Side-chain chemistry of a minibinder against a bacterial thiol:disulfide interchange protein

This site on a bacterial thiol:disulfide interchange protein poses a mixed chemical problem. A helix rich in aromatic and aliphatic side chains offers greasy surface to bury, while nearby loops expose a tryptophan, acidic groups and backbone that needs hydrogen-bond partners once water is displaced. The binder, a 67-residue protein with two helices, faces both surfaces.

Target sequence: MSSSNVLGNSNSQPQPPSDPAPASGRGILHRLWQAFWLTFLVVSLAYAWYCFYVPSNSVVWAENYAAAQQQAVQSDKPIILFFTGDWCVPCRIMKRNVWADDEVAATVNAKFVPVMLDVNDPGAVDALKRYSVGSTPKTVVADKDGNVLRQRDGGITKSEFLDLLHLENGSGTEGL

Starting binder: DEELKKIVKILKIITFFRIIKIMLEMDYVNKNMMPYKIPKELQKKYQKEYFENIIILIILNIIEELL

Folding the sequences together gives this model.
């Protein structure tokens, strides 16, 4: 009789009986694989939010250009025209960072007649021609008669937008 | 089984490159075309394709976890 009664006492420790040892290297790679895909999903959703999200704002927009002209004359206020379009990332950035800002909304509602004009809308054609709009975004500040007081092409920051609202007649205007 | 696992991994890689391609195409269109000349149908097409492939990727991730 062999003394193979080593008692198999190799380990009375209660360990998980099925060690997935064959997958242990793959377990790490599998976790890295899942982490990559979860990260990619999060990043791609953040990118979608960046590209497509437009929050609401507190600005009281005139219905169209003609209504804005009437409101401006009736209230003796200048007009702010914001020219926007579909698939315009700088336009969406301004809608998020400028127009959705409560300070901007309070200033605009108190002192101006704002109107947002989609350059793809047939109703915007007259304003597009009048203000020679070649690209979006474009911000035009006009008097109640429609004469341009100030304008900026392209996306601008909140501080640049608020500076645009200072209606000092052009003297000392920086080159932009 | 294992063949299905390989197919799911390949499909995830294909979907990843489709999403990257759509991102690059959207960025190119936005930078190189005047916004007012972009057809609304093209804009809707890119948005639809982007979210469809995200959904496909989510489904593939779930299927892979179940396998």
């Amino acid at each position: 009789m062999s003394s193979s009664n080593v008692l198999g006492n190799s380990n009375s420790q209660p360990q998980p009986p099925s060690d997935p040892a064959p997958a242990s290297g793959r377990g790490i790679l599998h976790r890295l694989w899942q982490a990559f895909w979860l990260t990619f999903l999060v990043v791609s959703l953040a990118y979608a939010w960046y590209c497509f999200y437009v929050p609401s704002n507190s600005v009281v927009w005139a219905e169209n250009y003609a209504a804005a002209q009437q409101q401006a004359v009736q209230s003796d206020k200048p007009i702010i025209l914001f020219f926007t379009g579909d698939w315009c990332v700088p336009c969406r950035i301004m809608k998020r960072n400028v127009w959705a800002d409560d300070e901007v909304a309070a200033t605009v509602n108190a002192k101006f007649v704002p109107v947002m004009l989609d350059v793809n809308d047939p109703g915007a054609v007259d304003a597009l021609k009048r203000y020679s709009v070649g690209s979006t975004p474009k911000t035009v500040v006009a008097d109640k008669d429609g004469n341009v007081l100030r304008q900026r092409d392209g996306g601008i920051t909140k501080s640049e937008f608020l500076d645009l609202l200072h209606l000092e007649n052009g003297s000392g205007t920086e080159g932009l | 089984d294992e063949e299905l696992k390989k197919i799911v991994k390949i499909l995830k890689i294909i979907t990843f490159f489709r999403i990257i391609k759509i991102m690059l195409e959207m960025d190119y269109v936005n930078k190189n075309m005047m916004p007012y000349k972009i057809p609304k149908e093209l804009q809707k097409k890119y948005q639809k394709e982007y979210f469809e492939n995200i959904i496909i990727l989510i489904i593939l991730n779930i299927i892979e976890e179940l396998l």

Every structure here is predicted, and every statement about binding is inferred from those predictions rather than measured. Each variant is made from the incumbent, meaning the best design so far, and compared with it. Substitutions always refer to the binder.

1. M23L and M26L replace first-helix methionines: M23 rests against target S44 and Y47, and M26 against target Y47 and W87. The variant is predicted to bind less strongly than the incumbent, which is still the starting design. It cannot be placed reliably on the target, so its contacts are unknown. Branched leucine may fit these aromatics less well than flexible methionine, but neither substitution can be blamed alone.

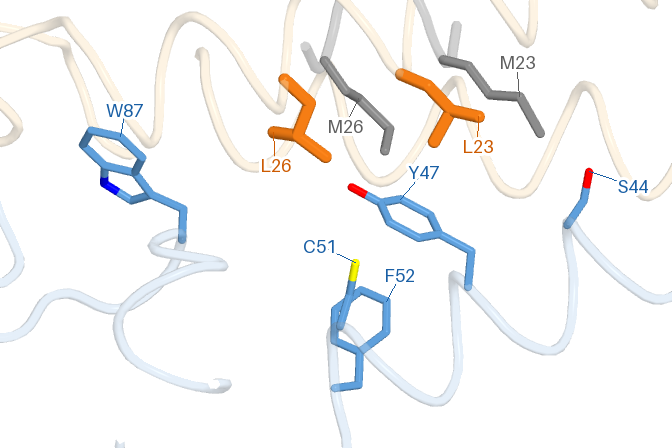
M23L and M26L near target S44, Y47 and W87, with old side chains in gray, new ones in orange and target residues in blue. Throughout, dashed lines are the polar contacts of just the one model drawn; the discussion ignores those that don't recur across predictions.

2. K40E reverses the charge of a second-helix lysine that grazes target D86 and N120. The predicted binding call is no change, and the substitution is dropped. E40 only brushes target D86, probably too lightly for its charge to matter.

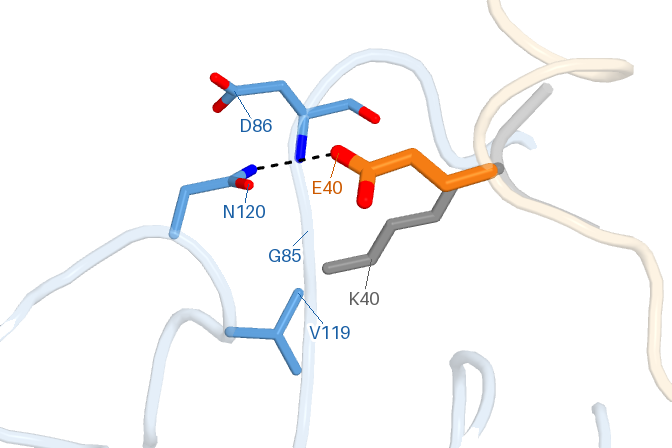
K40E near target D86 and N120, with the old binder laid onto the new pose.

3. I20Y and L57I alter an isoleucine touching target F40 and a leucine lying against target W37, F40 and L41. The pair is expected to leave the binder less able to bind, and is discarded. No dependable bound arrangement emerges. Tyrosine's bulk and hydroxyl, or isoleucine's branching near the backbone, could disturb this hydrophobic patch.

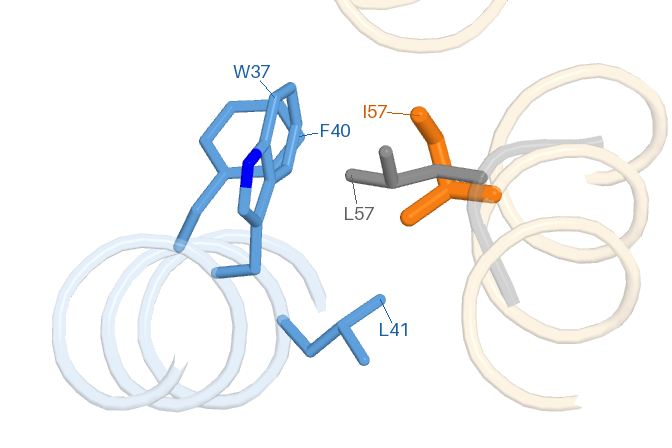
L57I beside target W37, F40 and L41.

4. F16M exchanges a first-helix ring nestled against target F36, W37 and F40 for a flexible thioether chain. Carrying F16M, the binder is improved in predicted binding and becomes the incumbent. M16 keeps the same partners, while binder I13 gains target W37 and binder N30 reaches target C88, hydrogen-bonding to its backbone. Methionine may let the helix settle more comfortably in this design.

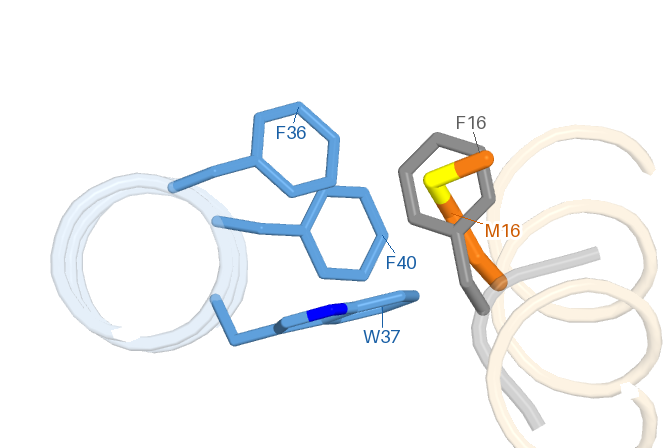
F16M beside target F36, W37 and F40.

5. K40E is applied to the new incumbent, where K40 lies against target N120. The variant is modelled to bind about as strongly as the incumbent, so lysine stays. E40 skims target D86, and contacts from binder M23, N30 and Q43 to target S44, C88 and D86, respectively, lapse at no evident cost.

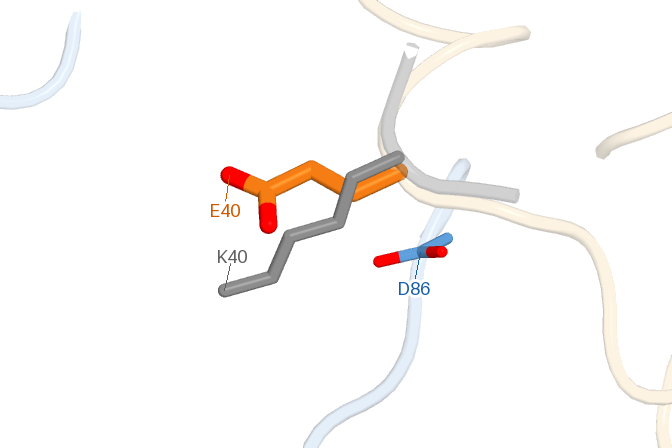
K40E near target D86, with the old binder laid onto the new pose.

6. N30M replaces a first-helix amide that touches target W87 and C88 and hydrogen-bonds to the backbone of target C88 and V89. The computed verdict is no change, and N30 remains. M30 makes only glancing contact with target Y47. The lost hydrogen bonds may be worth little more than the bonds to water that replace them.

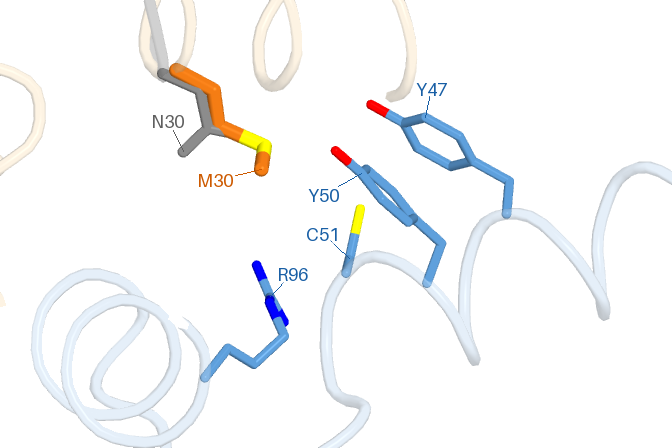
N30M near target Y47, C51 and R96, with the old binder laid onto the new pose.

7. Y36H shrinks a ring at the start of the second helix that contacts target V119 and G134. This is predicted to leave the binder just as able to bind, and is not kept. H36 retains only target V119, and binder N30 loses its hold on target C88. A smaller ring apparently suffices here.

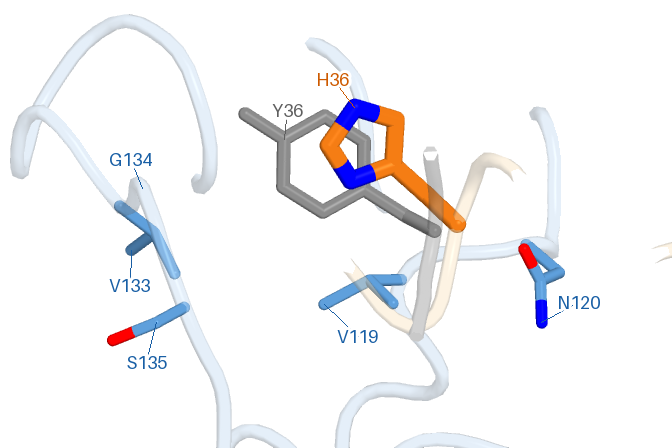
Y36H near target V119, G134 and S135.

8. P39Q replaces a second-helix proline that has no persistent target contact. With P39Q, the binder is greatly improved in predicted binding and becomes the incumbent. Q39 hydrogen-bonds to both the backbone and side chain of target T136. Binder Y36 gains a backbone-to-backbone hydrogen bond with target G134, and binder N30 and M33 reach target P90 and D153, respectively. Binder M23 loses target S44, M26 loses target W87, and N30 loses its bond to target C88. The amide probably anchors this end of the helix, and removing proline may also free the backbone to approach the target loop.

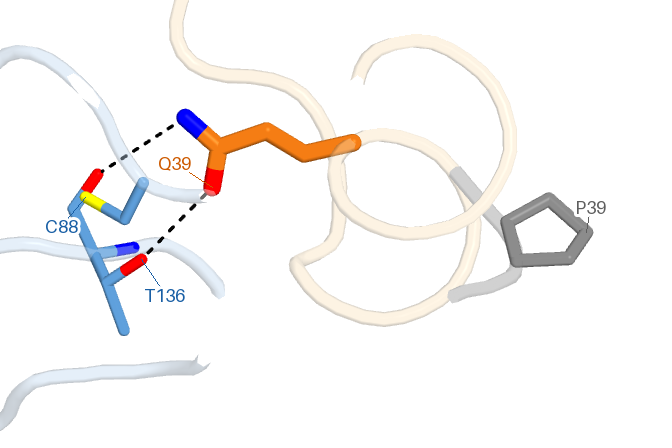
P39Q near target C88 and T136, with the old binder laid onto the new pose.

9. Q43L puts a hydrocarbon in place of a second-helix glutamine resting on target W87. The predicted call is a loss, so Q43 stays. L43 scarcely reaches the tryptophan. Although binder E64 gains contact with target W33, binder M33 loses target D153 and Q39 loses its bond to the target T136 backbone. Shape or polarity seems to matter more here than greasiness.

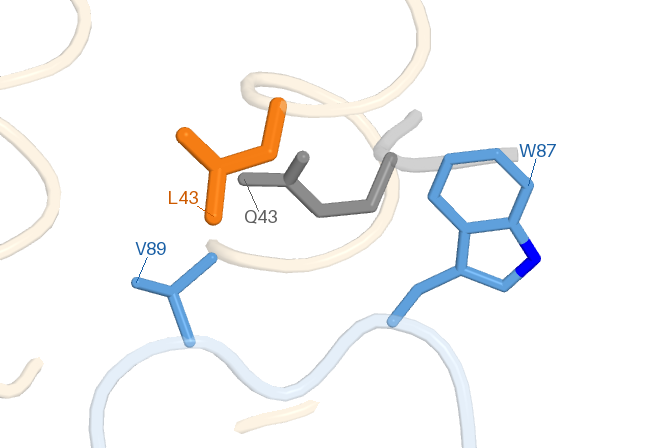
Q43L near target W87 and V89.

10. K40E and E41Y change second-helix neighbours: K40 now touches target W87, while E41 has no regular partner. The variant is predicted to bind more strongly than the incumbent and replaces it. E40 sits against target G85 and D86, hydrogen-bonding to the D86 backbone and to target N120, and binder K48 gains target W87. These contacts may outweigh repulsion from target D86 and D118. Y41 makes no lasting contact, but K40E alone was neutral in earlier designs, so the credit belongs to the pair in this background.

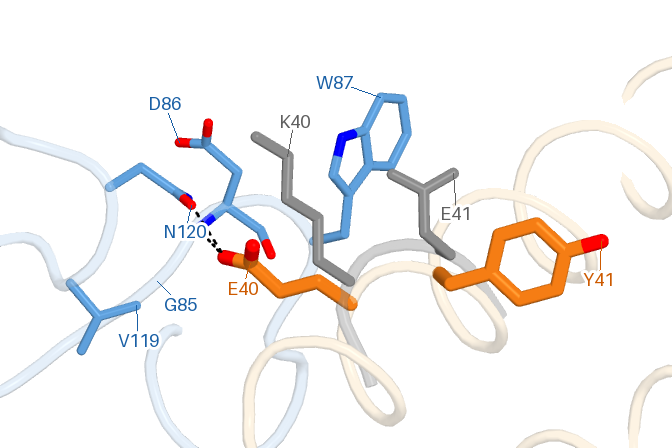
K40E and E41Y with target G85, D86, W87 and N120.

11. E25K reverses a first-helix charge with no stable target partner, and N61L replaces a second-helix amide grazing target W37 and L41. The pair is expected to leave binding much as it was, and is not retained. K25 stays unengaged and L61 settles against target W37. That gain may be offset as binder L57 loses target L41 and E40 loses its bond to the target D86 backbone.

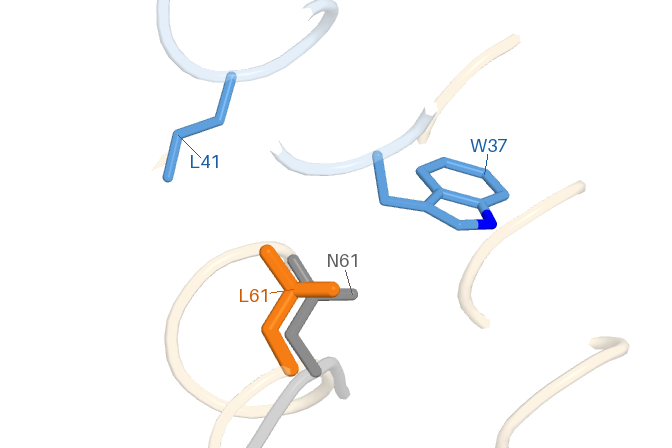
N61L beside target W37 and L41.

12. N61L now comes alone, replacing the asparagine at the fringe of target W37 and L41. Carrying it, the binder is unchanged in predicted binding, and N61 stays. Leucine again meets target W37, but binder L57 loses target L41, while I13 and E64 lose interactions with target W33. Contact seems to be redistributed rather than added.

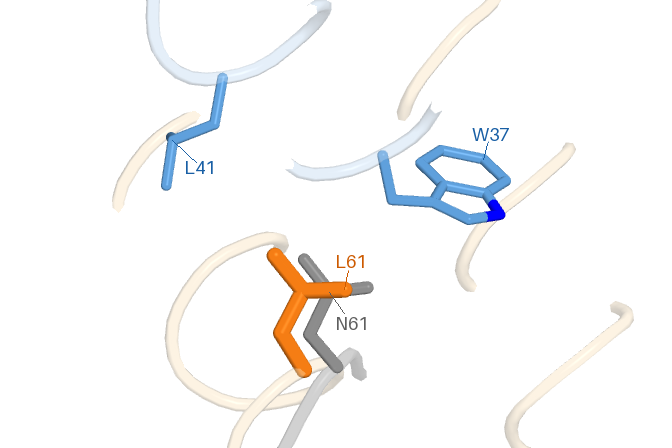
N61L with target W37 and L41.

13. E25K also comes alone, at a glutamate outside the interface. The variant is computed to bind about as strongly as the incumbent and is set aside. K25 finds no consistent partner either, which probably explains the indifference to charge.

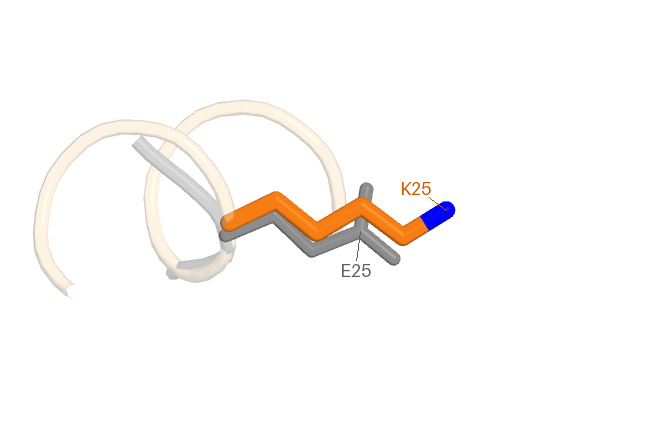
E25K, with no target residue close enough to draw.

14. M16F restores the ring where methionine touches target F36, W37 and F40, and Q43N shortens the amide lying on target W87. The modelled call is no change, and neither is kept. F16 has the same partners, though binder I13 loses target W37. N43 keeps target W87 and hydrogen-bonds to its backbone. Given the earlier preference for M16, a loss and a gain may be cancelling.

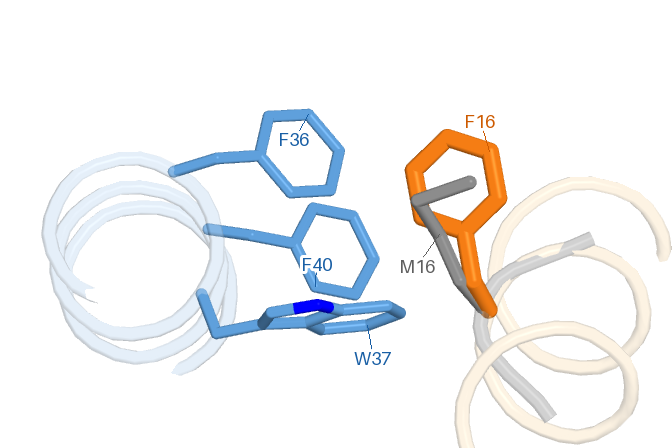
M16F beside target F36, W37 and F40.

15. I7E places a charge at a first-helix position with no sustained target contact. It is predicted to leave the binder equally able to bind, and I7 remains. E7 also stays clear of the target, so the interface probably feels little difference.

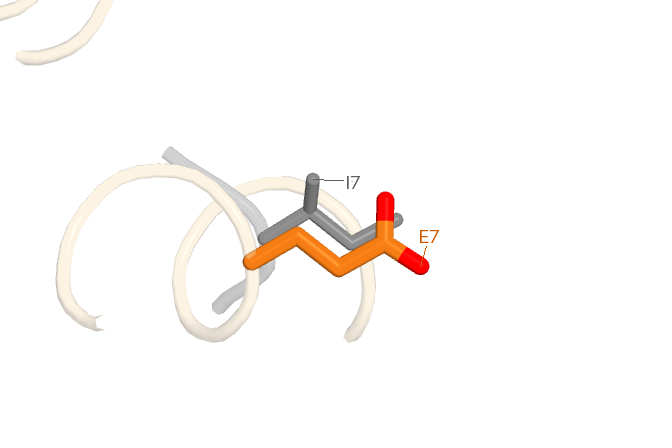
I7E, with no target residue close enough to draw.

16. M16I alters the methionine against target F36, W37 and F40, while Y50F removes the hydroxyl from a second-helix tyrosine that touches target S44 and Y47 and hydrogen-bonds to the S44 backbone. With both, the binder is severely impaired in predicted binding, and the incumbent stands. I16 loses target W37, and F50 gains target A48 but forfeits the hydrogen bond. Binder I13, I54 and L57 lose target W37, S44 and L41, respectively. Isoleucine's shorter reach, the missing hydroxyl or both may loosen the fit along the target helix.

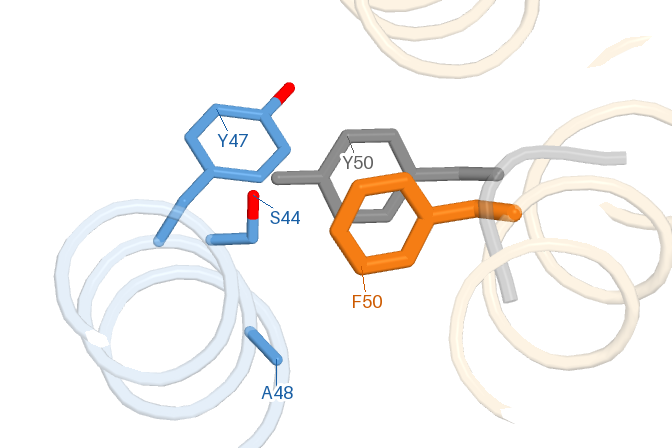
Y50F beside target S44, Y47 and A48.

17. I20F enlarges a first-helix side chain touching target F40. The variant is expected to bind about as strongly as the incumbent and is not adopted. F20 still meets target F40, while binder E40 shifts from target D86 toward W87. Position 20 appears to have room for a ring, so the earlier loss with I20Y and L57I is unlikely to reflect ring bulk alone.

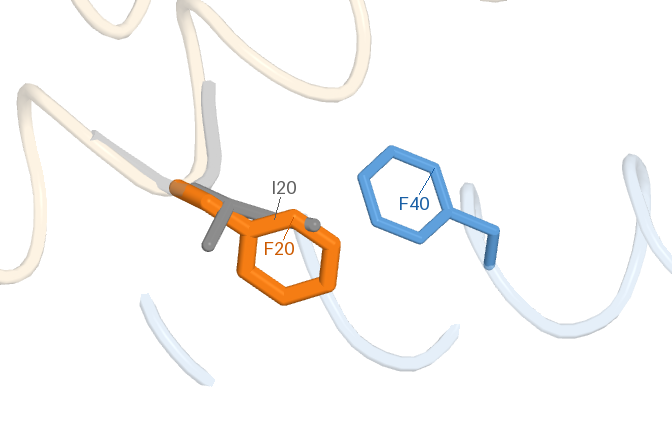
I20F beside target F40.

18. P35A replaces a loop proline that brushes target G134, and K44A trims a second-helix lysine lying on target W87. The predicted call is a loss, and both are discarded. The alanines keep those partners and binder E40 gains contact and a backbone hydrogen bond with target W87, but Q39 loses its bond to the target T136 backbone. A looser loop or thinner cover over the tryptophan could be responsible.

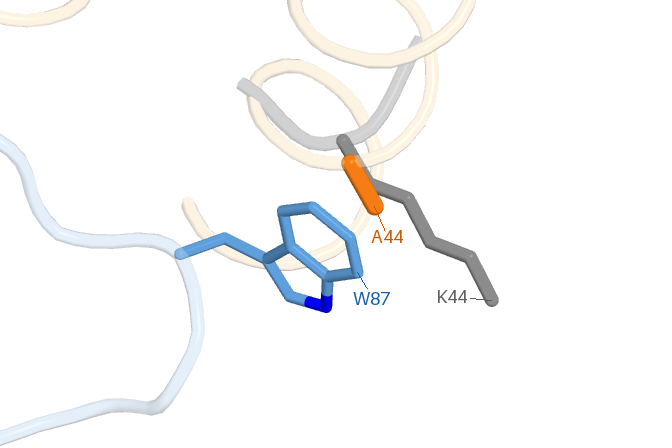
K44A beside target W87.

The best design overall is variant 10, which carries F16M, P39Q, K40E and E41Y. It is predicted to bind far better than the start, with a confidently modelled interface.

Final binder: DEELKKIVKILKIITMFRIIKIMLEMDYVNKNMMPYKIQEYLQKKYQKEYFENIIILIILNIIEELL

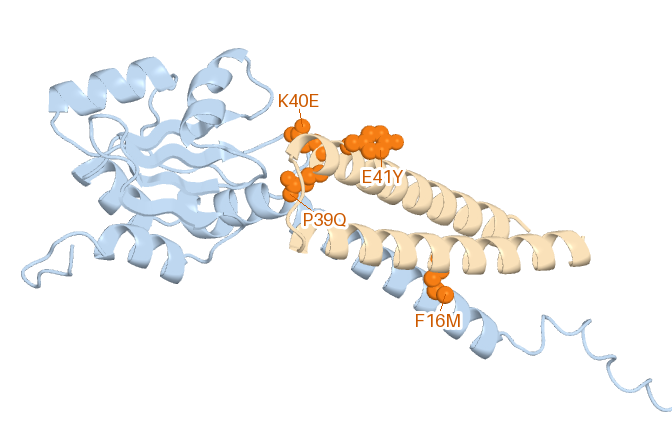
The whole final complex, with the target in pale blue, the binder in pale orange and side chains that differ from the start as orange spheres.

Along the target's greasy helix, the predictions favor hydrophobic cover from binder I13, M16, I19, I20, M23, F51, I54, L57 and I58, with Y50 supplying a hydrogen bond to the target S44 backbone. Flexible methionine suits position 16, while position 20 accepts isoleucine or phenylalanine.

At the target loops, they favor polar side chains with reach, above all binder Q39 against target T136. Binder E40, accompanied by Y41, engages target D86 and N120, while binder Q43, K44, Q47 and K48 surround target W87.

The predictions disfavor leucine at binder position 43 and the pairs M23L with M26L, I20Y with L57I, P35A with K44A, and especially M16I with Y50F. Changing charge at binder positions 7 or 25, or adding leucine at 61, brings no expected benefit.